# Binding the strands and loops of a cupin domain

This site on a bacterial cupin type-2 domain-containing protein posed a problem of mixed chemistry. Greasy side chains lay among charged ones, along with a run of histidines and stretches of exposed backbone. A binder had to cover the nonpolar surface while compensating the polar groups for any water it displaced.

The target sequence: MQVQRWNQTEVEQMNGSIGRQVLHGSNITVSRLILKKGGVVPVHHHINEQITTVLEGRLMFLMDGKEVLLEAGESLVIPPNVPHRVDVLEDSIALDVFAPVREDWIRGDDAYLRK

The starting design, a 90-residue minibinder: MSKVEKLLDLIKKYYDSKEVKEDGFKLEAKAKDSNDRLIIWIFVSPIEGRLKALAFEYDPDEPGGAEVLAEFFISEEEFKEFVKAWKKLQ

Folding the sequences together gives this model.
């Protein structure tokens, strides 16, 4: 049994606009992102399928030239290997679920978030 | 605008213009000398309410961050002229 208490977990500041908390299971990674208005998660892709749920705030996902507004209480699926970008429209908290595990993050290959 | 012209010149010089894909607001070209893809997304900026172009390059076989080549506001007329010019590069 593994318990993650998000409010007691250190936030890694990737840059001035993106804070990250991470929980790795055996097959799934869950991350909690703390995102400041005006921030941008730069365009990137990864092998993992991703489901993002906005807990607070408003995010704009840009994928395949399509803009998808995601507000609190809403979820979005990002298929594997699809380039995507996120614009932070309001201070936000988002929960990302990835399968398989973000092994790139485990090995420290996450520089695109620190830009 | 000079940014549109510079982007077209870059495409002509380094990318295979005969692999143009247009699907909604997405244009795609393959680099002449690598596995890289140039992607151009045209979208309405939600903050400014204006049409914006994002051009980036990535290798589909190399997960991670893309290289952003340009990001700029574009008029509807500039967008139409860009698409027209792009199709002529075939």
């Amino acid at each position: 049994m593994q318990v993650q208490r998000w409010n007691q977990t250190e936030v890694e500041q990737m840059n001035g606009s993106i804070g990250r908390q991470v929980l790795h299971g055996s097959n799934i990674t869950v991350s909690r992102l703390i995102l400041k208005k005006g921030g941008v998660v730069p365009v990137h892709h990864h092998i993992n399928e991703q489901i993002t749920t906005v807990l607070e705030g408003r995010l704009m996902f840009l994928m395949d030239g399509k803009e998808v507004l995601l507000e609190a209480g809403e979820s979005l699926v990002i298929p594997p290997n699809v380039p995507h970008r996120v614009d932070v429209l309001e201070d936000s908290i988002a929960l990302d679920v990835f399968a398989p595990v973000r092994e790139d993050w485990i090995r420290g290959d996450d520089a695109y978030l620190r830009k | 605008m000079s940014k549109v012209e510079k982007l077209l010149d870059l495409i002509k010089k380094y990318y295979d213009s005969k692999e143009v894909k247009e699907d909604g607001f997405k244009l795609e070209a393959k680099a002449k000398d690598s596995n890289d893809r140039l992607i151009i997304w045209i979208f309405v900026s939600p903050i400014e309410g204006r049409l914006k172009a994002l051009a980036f390059e990535y290798d589909p076989d190399e997960p991670g961050g893309a290289e952003v080549l340009a990001e700029f506001f574009i008029s509807e007329e500039e967008f139409k002229e860009f698409v027209k010019a792009w199709k002529k590069l075939q």

All structures and changes in binding described here were computed, not measured. Each mutant was made from, and compared with, the best design up to that point, called the parent.

## The binder's loop and aromatic face

The first mutation was A66T. In a binder loop, A66 rested against the target's V43 and shared a backbone hydrogen bond with it. The prediction for A66T was a probable impairment. Threonine kept those contacts and added a hydrogen bond to V43's backbone, while a bond to target H45 passed from the backbone of binder P60 to that of E62. The contacts did not explain the loss, though a branched side chain may have suited the loop poorly.

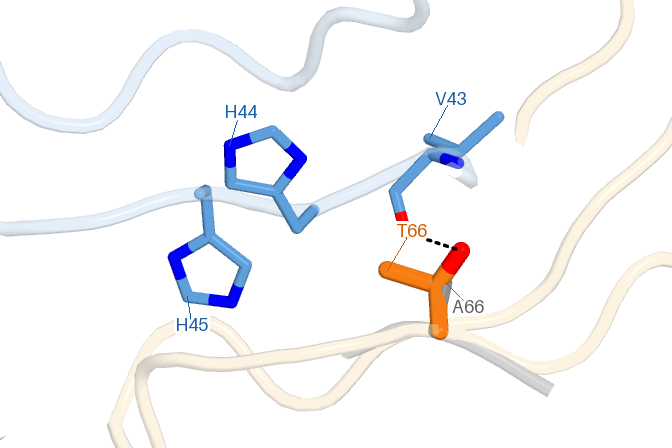
A66T beside target V43, H44 and H45, with the old side chain in gray, the new one in orange and target residues in blue. Dashes in these pictures mark polar contacts in a single prediction; the discussion ignores those that don't recur across predictions.

W41E replaced a tryptophan on the binder's second strand that lay across target V43, L62, M63, G65 and P83. Once it was made, the modelled interaction was undermined. Glutamate reached only G65, touching it and hydrogen bonding to its backbone, probably a poor trade for broad nonpolar coverage.

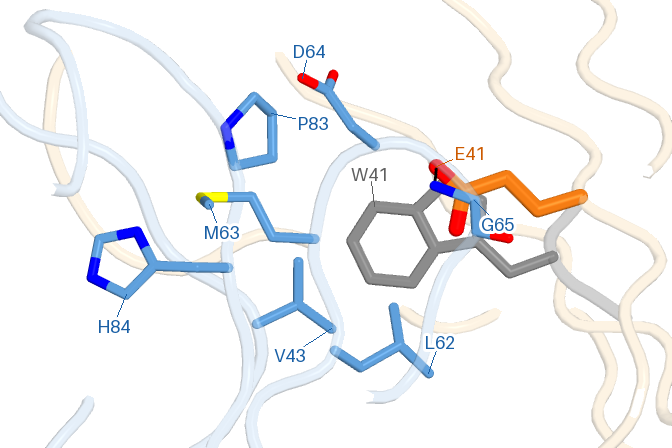
W41E with target V43, L62, M63, G65 and P83.

In F43K+P60Q+E62N, the old phenylalanine had leaned on target L62 and E67, the proline's backbone had bonded to target H45, and the glutamate had grazed that histidine. The combination left the predicted hold far looser than the parent's. No reliable bound structure emerged, and the loss could not be assigned to any one mutation.

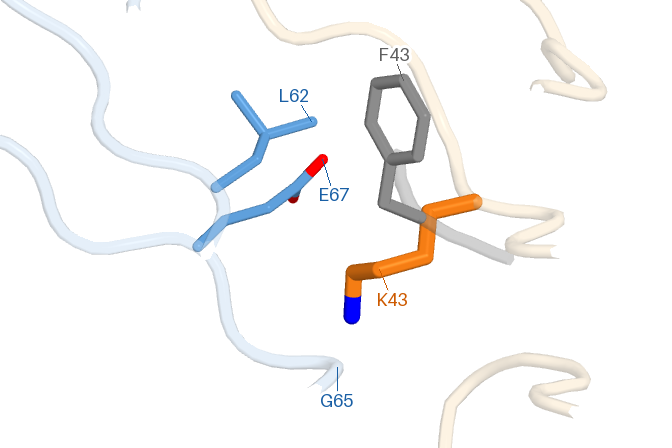
F43K with target L62, G65 and E67.

F56H changed a ring on the third strand that covered target V43 and P83. It made for a worse predicted binder. Histidine kept V43 but lost P83. Elsewhere, binder W41 slipped off target M63 and P83, and binder K26 lost its salt bridge to target D64. A smaller, more polar ring probably fitted this greasy patch less well.

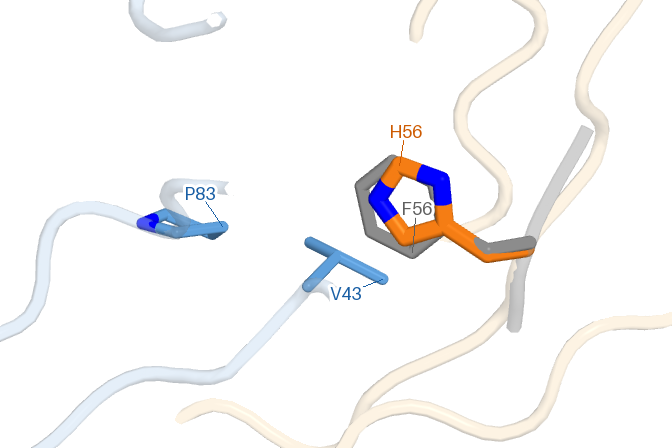
F56H with target V43 and P83.

L54P+P63D+A66P altered a leucine that skimmed target L62 and R85, a proline that brushed target H45, H46 and I47, and the alanine bonded to target V43. With these mutations, computed binding weakened sharply, and the binder could not be placed with confidence. Proline lacks a backbone NH, so it might have disrupted the third strand or the pairing with V43, but no mutation was tested alone.

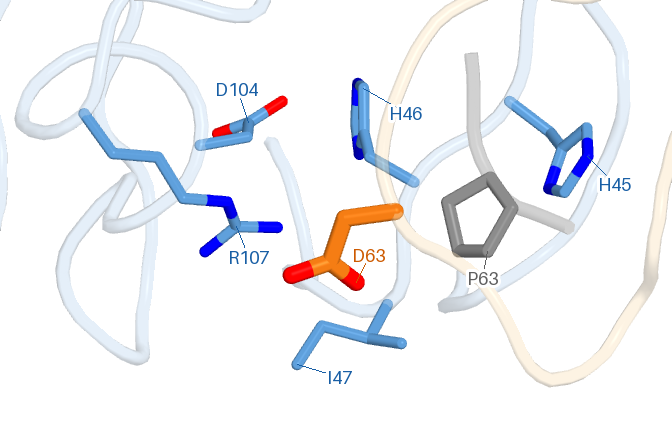
P63D with target H45, H46, I47, D104 and R107.

## Around the target's histidines and D64

A66D returned to the alanine that sat against target V43, with the starting design still the parent. The computed verdict was a probable improvement. Aspartate preserved the V43 contacts, met target H44 and hydrogen bonded to target H45. A short, negatively charged acceptor plausibly suited these histidines. Binder E62 again took over P60's bond to H45, but threonine had caused that shift without benefit. This mutant became the parent.

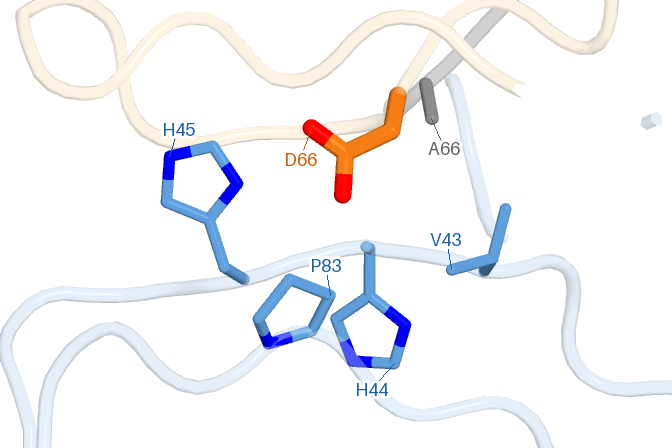
A66D with target V43, H44, H45 and P83.

P63T replaced the loop proline at the fringe of target H45, H46 and I47. Once threonine was in place, the predicted interaction suffered, despite new contacts with target H46 and D104. Proline's rigid ring may have mattered more for shaping the loop than for touching the target.

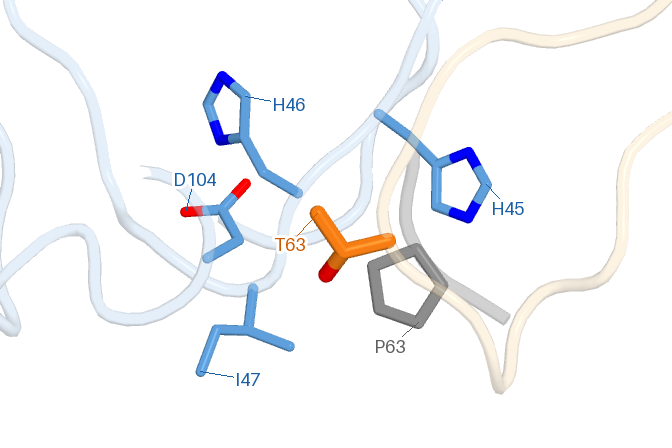
P63T with target H45, H46, I47 and D104.

K26I removed the first-strand lysine that formed a salt bridge with target D64. It left the expected hold about as it was. Isoleucine settled against target D64 and G65, perhaps making up in packing what it lost in charge pairing. The parent kept its lysine.

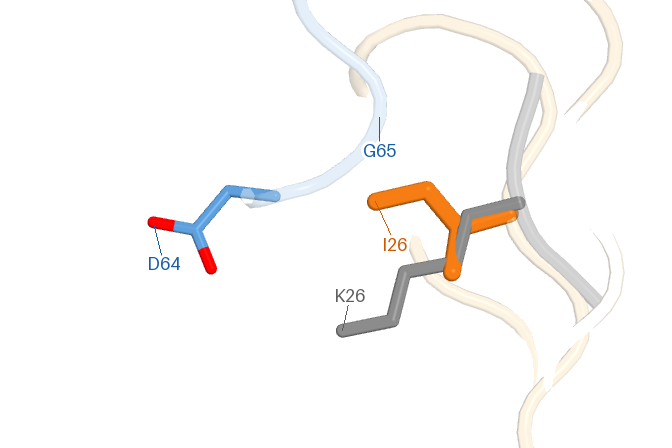
K26I with target D64 and G65.

W41E came up again, now in a parent whose tryptophan spanned target L62, M63, D64, G65 and P83. It made for a far worse binder in the prediction. Glutamate touched G65 and bonded to the backbone of D64 but abandoned the rest, again suggesting that a hydrogen bond could not replace the large ring.

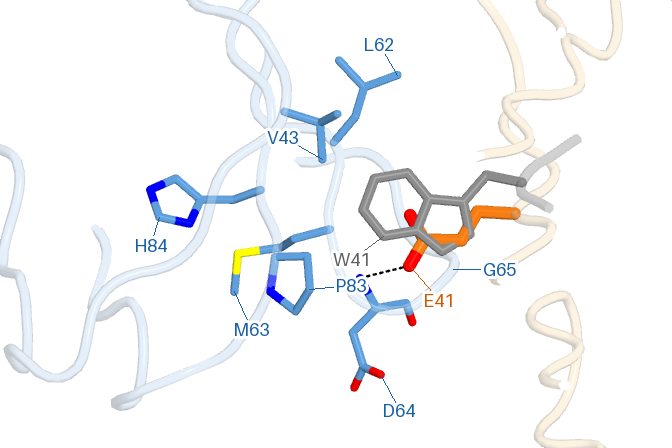
W41E with target L62, M63, D64, G65 and P83.

D66Q exchanged the aspartate that engaged target V43, H44 and H45 for a longer, neutral amide. With it, modelled binding fell steeply. Yet glutamine retained those contacts and added a hydrogen bond to H44's backbone. The contacts offered no explanation, so aspartate's charge or shorter reach may have been what counted.

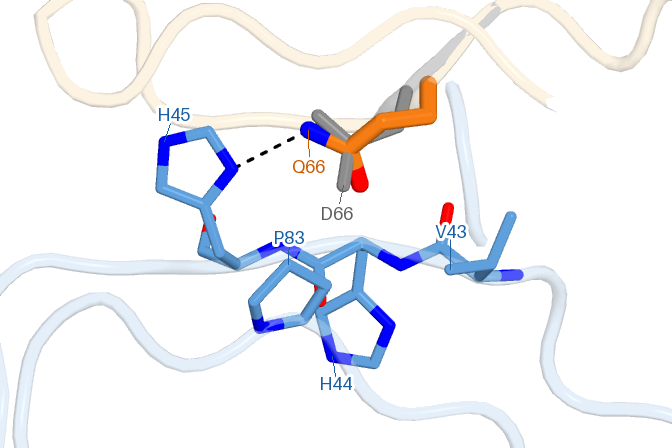
D66Q with target V43, H44, H45 and P83.

G64Q put a side chain on the loop glycine whose backbone paired with that of target H45. The prediction was a probable setback. The pairing survived, and glutamine also bonded to target D104 and lay against D109 and Y112. Glycine can adopt backbone angles that strain other residues, and the loop may have needed that freedom.

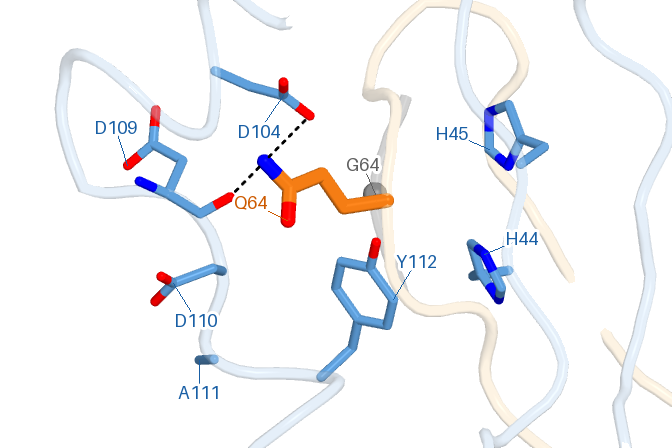
G64Q with target H45, D104, D109 and Y112.

D66Y set a large aromatic ring where aspartate had met target V43, H44 and H45. Once it was made, the computed interaction was badly undermined. Tyrosine touched these residues and target P83, and still bonded to H45, but the backbone pairing with V43 disappeared. Binder Y58, D59 and E62 also lost their contacts with H45. The ring's bulk probably pushed the loop out of position.

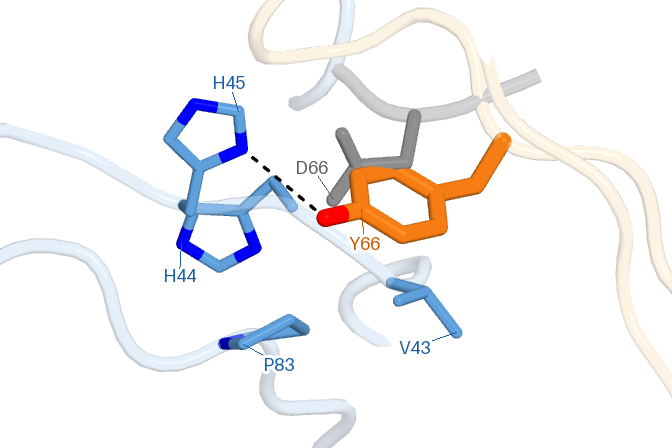
D66Y with target V43, H44, H45 and P83.

## The binder's loops and the strands between them

K21S+P46E+D59N changed three loop residues. The lysine had no lasting contact with the target, the proline rested on target M60, and the aspartate's backbone bonded to target H45. Together they left the predicted hold tighter. S21 still had no regular partner, N59 kept the H45 bond, and E46 stayed on M60 while its backbone gained a hydrogen bond to target E67. That bond may have helped, although no mutation was isolated. All three joined A66D in the new parent.

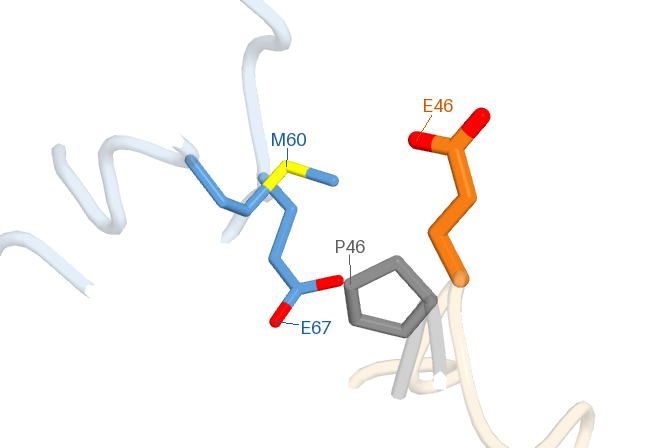
P46E with target M60 and E67, the old binder superimposed on the new pose.

G64Y revisited the glycine paired with the backbone of target H45. It made for a poorer modelled binder. Tyrosine touched and hydrogen bonded to target D109, but the H45 pairing was lost, as was a bond the parent's Y58 made to the backbone of target N81. As with glutamine, a side chain here seemed to cost the loop more than the added contacts repaid.

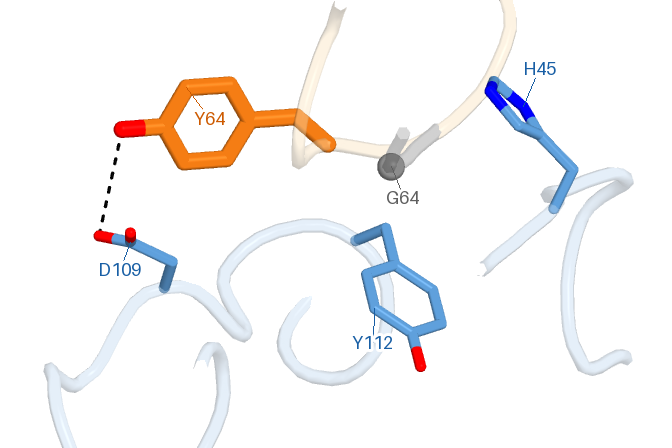
G64Y with target H45, D109 and Y112.

F56W enlarged the ring lying over target V43 and P83. With it, predicted binding weakened greatly. Tryptophan reached the same residues and binder L54 gained contact with target L62, but binder Y58 lost its bond to target N81. Taken with the histidine result, this suggested a space suited to phenylalanine in both size and polarity.

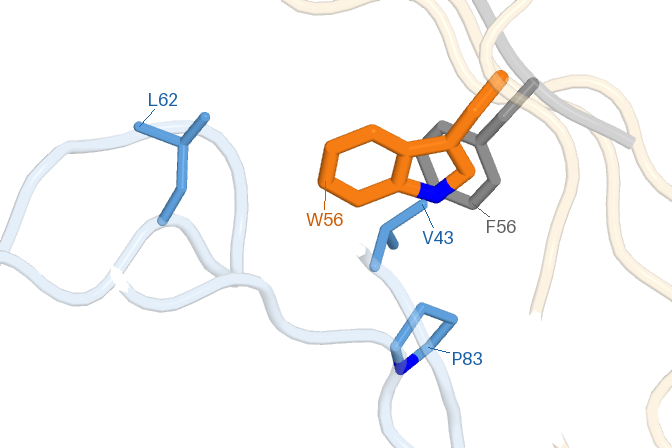
F56W with target V43, L62 and P83.

K26I was tried in the current parent, where the lysine lay against target D64 and G65 and formed a salt bridge with D64. The computed result was a probable improvement. Isoleucine kept the packing without the charge pair, which may have been worth little near solvent. Its contacts matched those in the earlier, neutral attempt, so they did not explain why the background mattered. The mutation was carried forward.

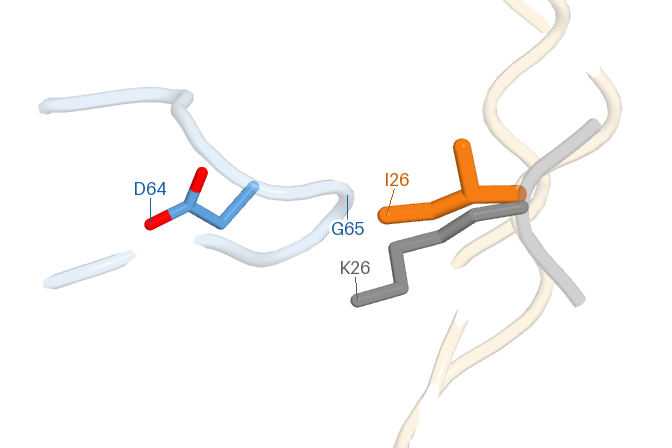
K26I beside target D64 and G65.

## The second strand and its surroundings

W41A+P63S+G65S changed the tryptophan covering target L62 through G65 and P83, the proline near target H45 through I47, and a binder glycine that brushed target V43, H44 and Y112. Once these were made, the expected interaction was severely weakened. Binder S63 met target H46 and bonded to I47's backbone, and binder S65 reached Y112. But A41 scarcely reached target G65, and binder Y58 lost its bond to target N81. Losing the ring was a plausible cause, though the serines could have contributed.

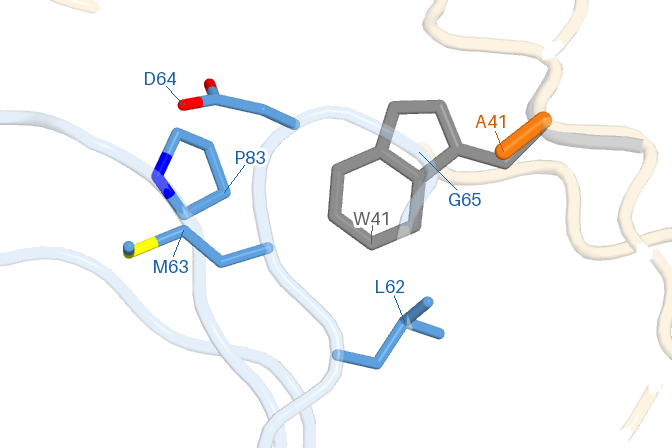
W41A with target L62, M63, D64, G65 and P83.

D23W+W41D+I47L replaced an aspartate salt-bridged to target K66, the same broadly packed tryptophan, and an isoleucine resting on target M60 and L89. This left the computed hold far looser, with no dependable bound structure to inspect. An acid at position 41 recalled the W41E mutants, but its share of the loss could not be separated.

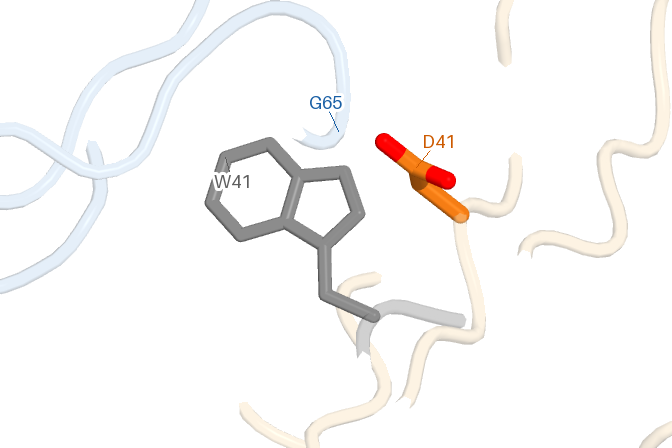
W41D with target G65, the old binder superimposed on the new pose.

F43H altered the second-strand phenylalanine lying against target L62 and E67. It made for a worse binder by prediction. Histidine kept both neighbors and added a hydrogen bond to E67, but binder D23 lost its salt bridge to target K66, and binder Y58 its bond to target N81. A nonpolar ring was probably the better partner for the leucine, and the parent was retained.

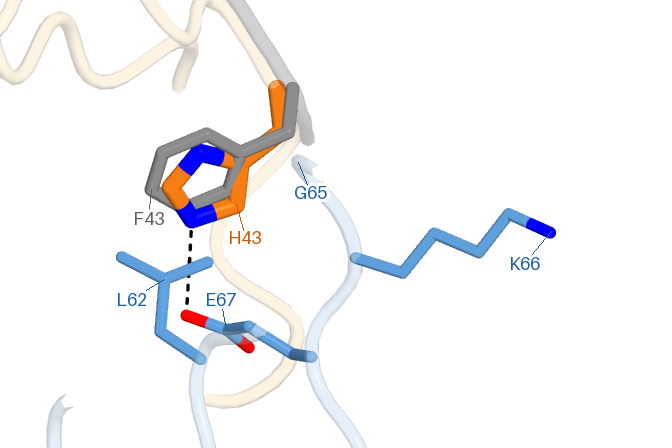
F43H with target L62, G65, K66 and E67.

## The interface as a whole

The best design was K21S+K26I+P46E+D59N+A66D. It was predicted to bind far better than the starting design, with a confidently modelled interface.

Its sequence: MSKVEKLLDLIKKYYDSKEVSEDGFILEAKAKDSNDRLIIWIFVSEIEGRLKALAFEYNPDEPGGDEVLAEFFISEEEFKEFVKAWKKLQ

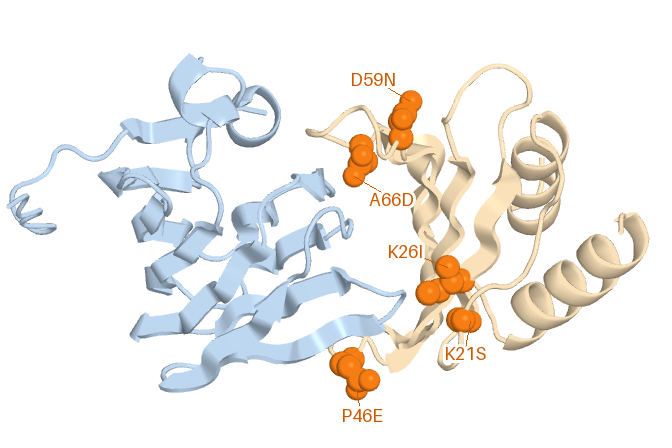
The final complex, with the target in pale blue, the binder in pale orange and side chains that differ from the start as orange spheres.

The predictions favored an aromatic face on the binder's strands: W41 across target L62 through G65 and P83, F43 on target L62 and E67, and F56 on target V43 and P83. Around that face, they favored isoleucine at binder position 26, at least in the later background, and S21, E46 and N59 as a group. Binder I47 and Y58 and the salt bridges from binder D23 and E71 to target K66 and R85 also lined the modelled interface, but were not tested individually.

Along target V43, H44 and H45, the predictions favored a binder loop that paired backbone with backbone, with proline at 63, glycine at 64 and a short, acidic aspartate at 66. They argued against shrinking or charging W41, putting histidine at 43 or 56, enlarging F56, and adding bulk at 64 or 66, even when the new side chain brought extra contacts.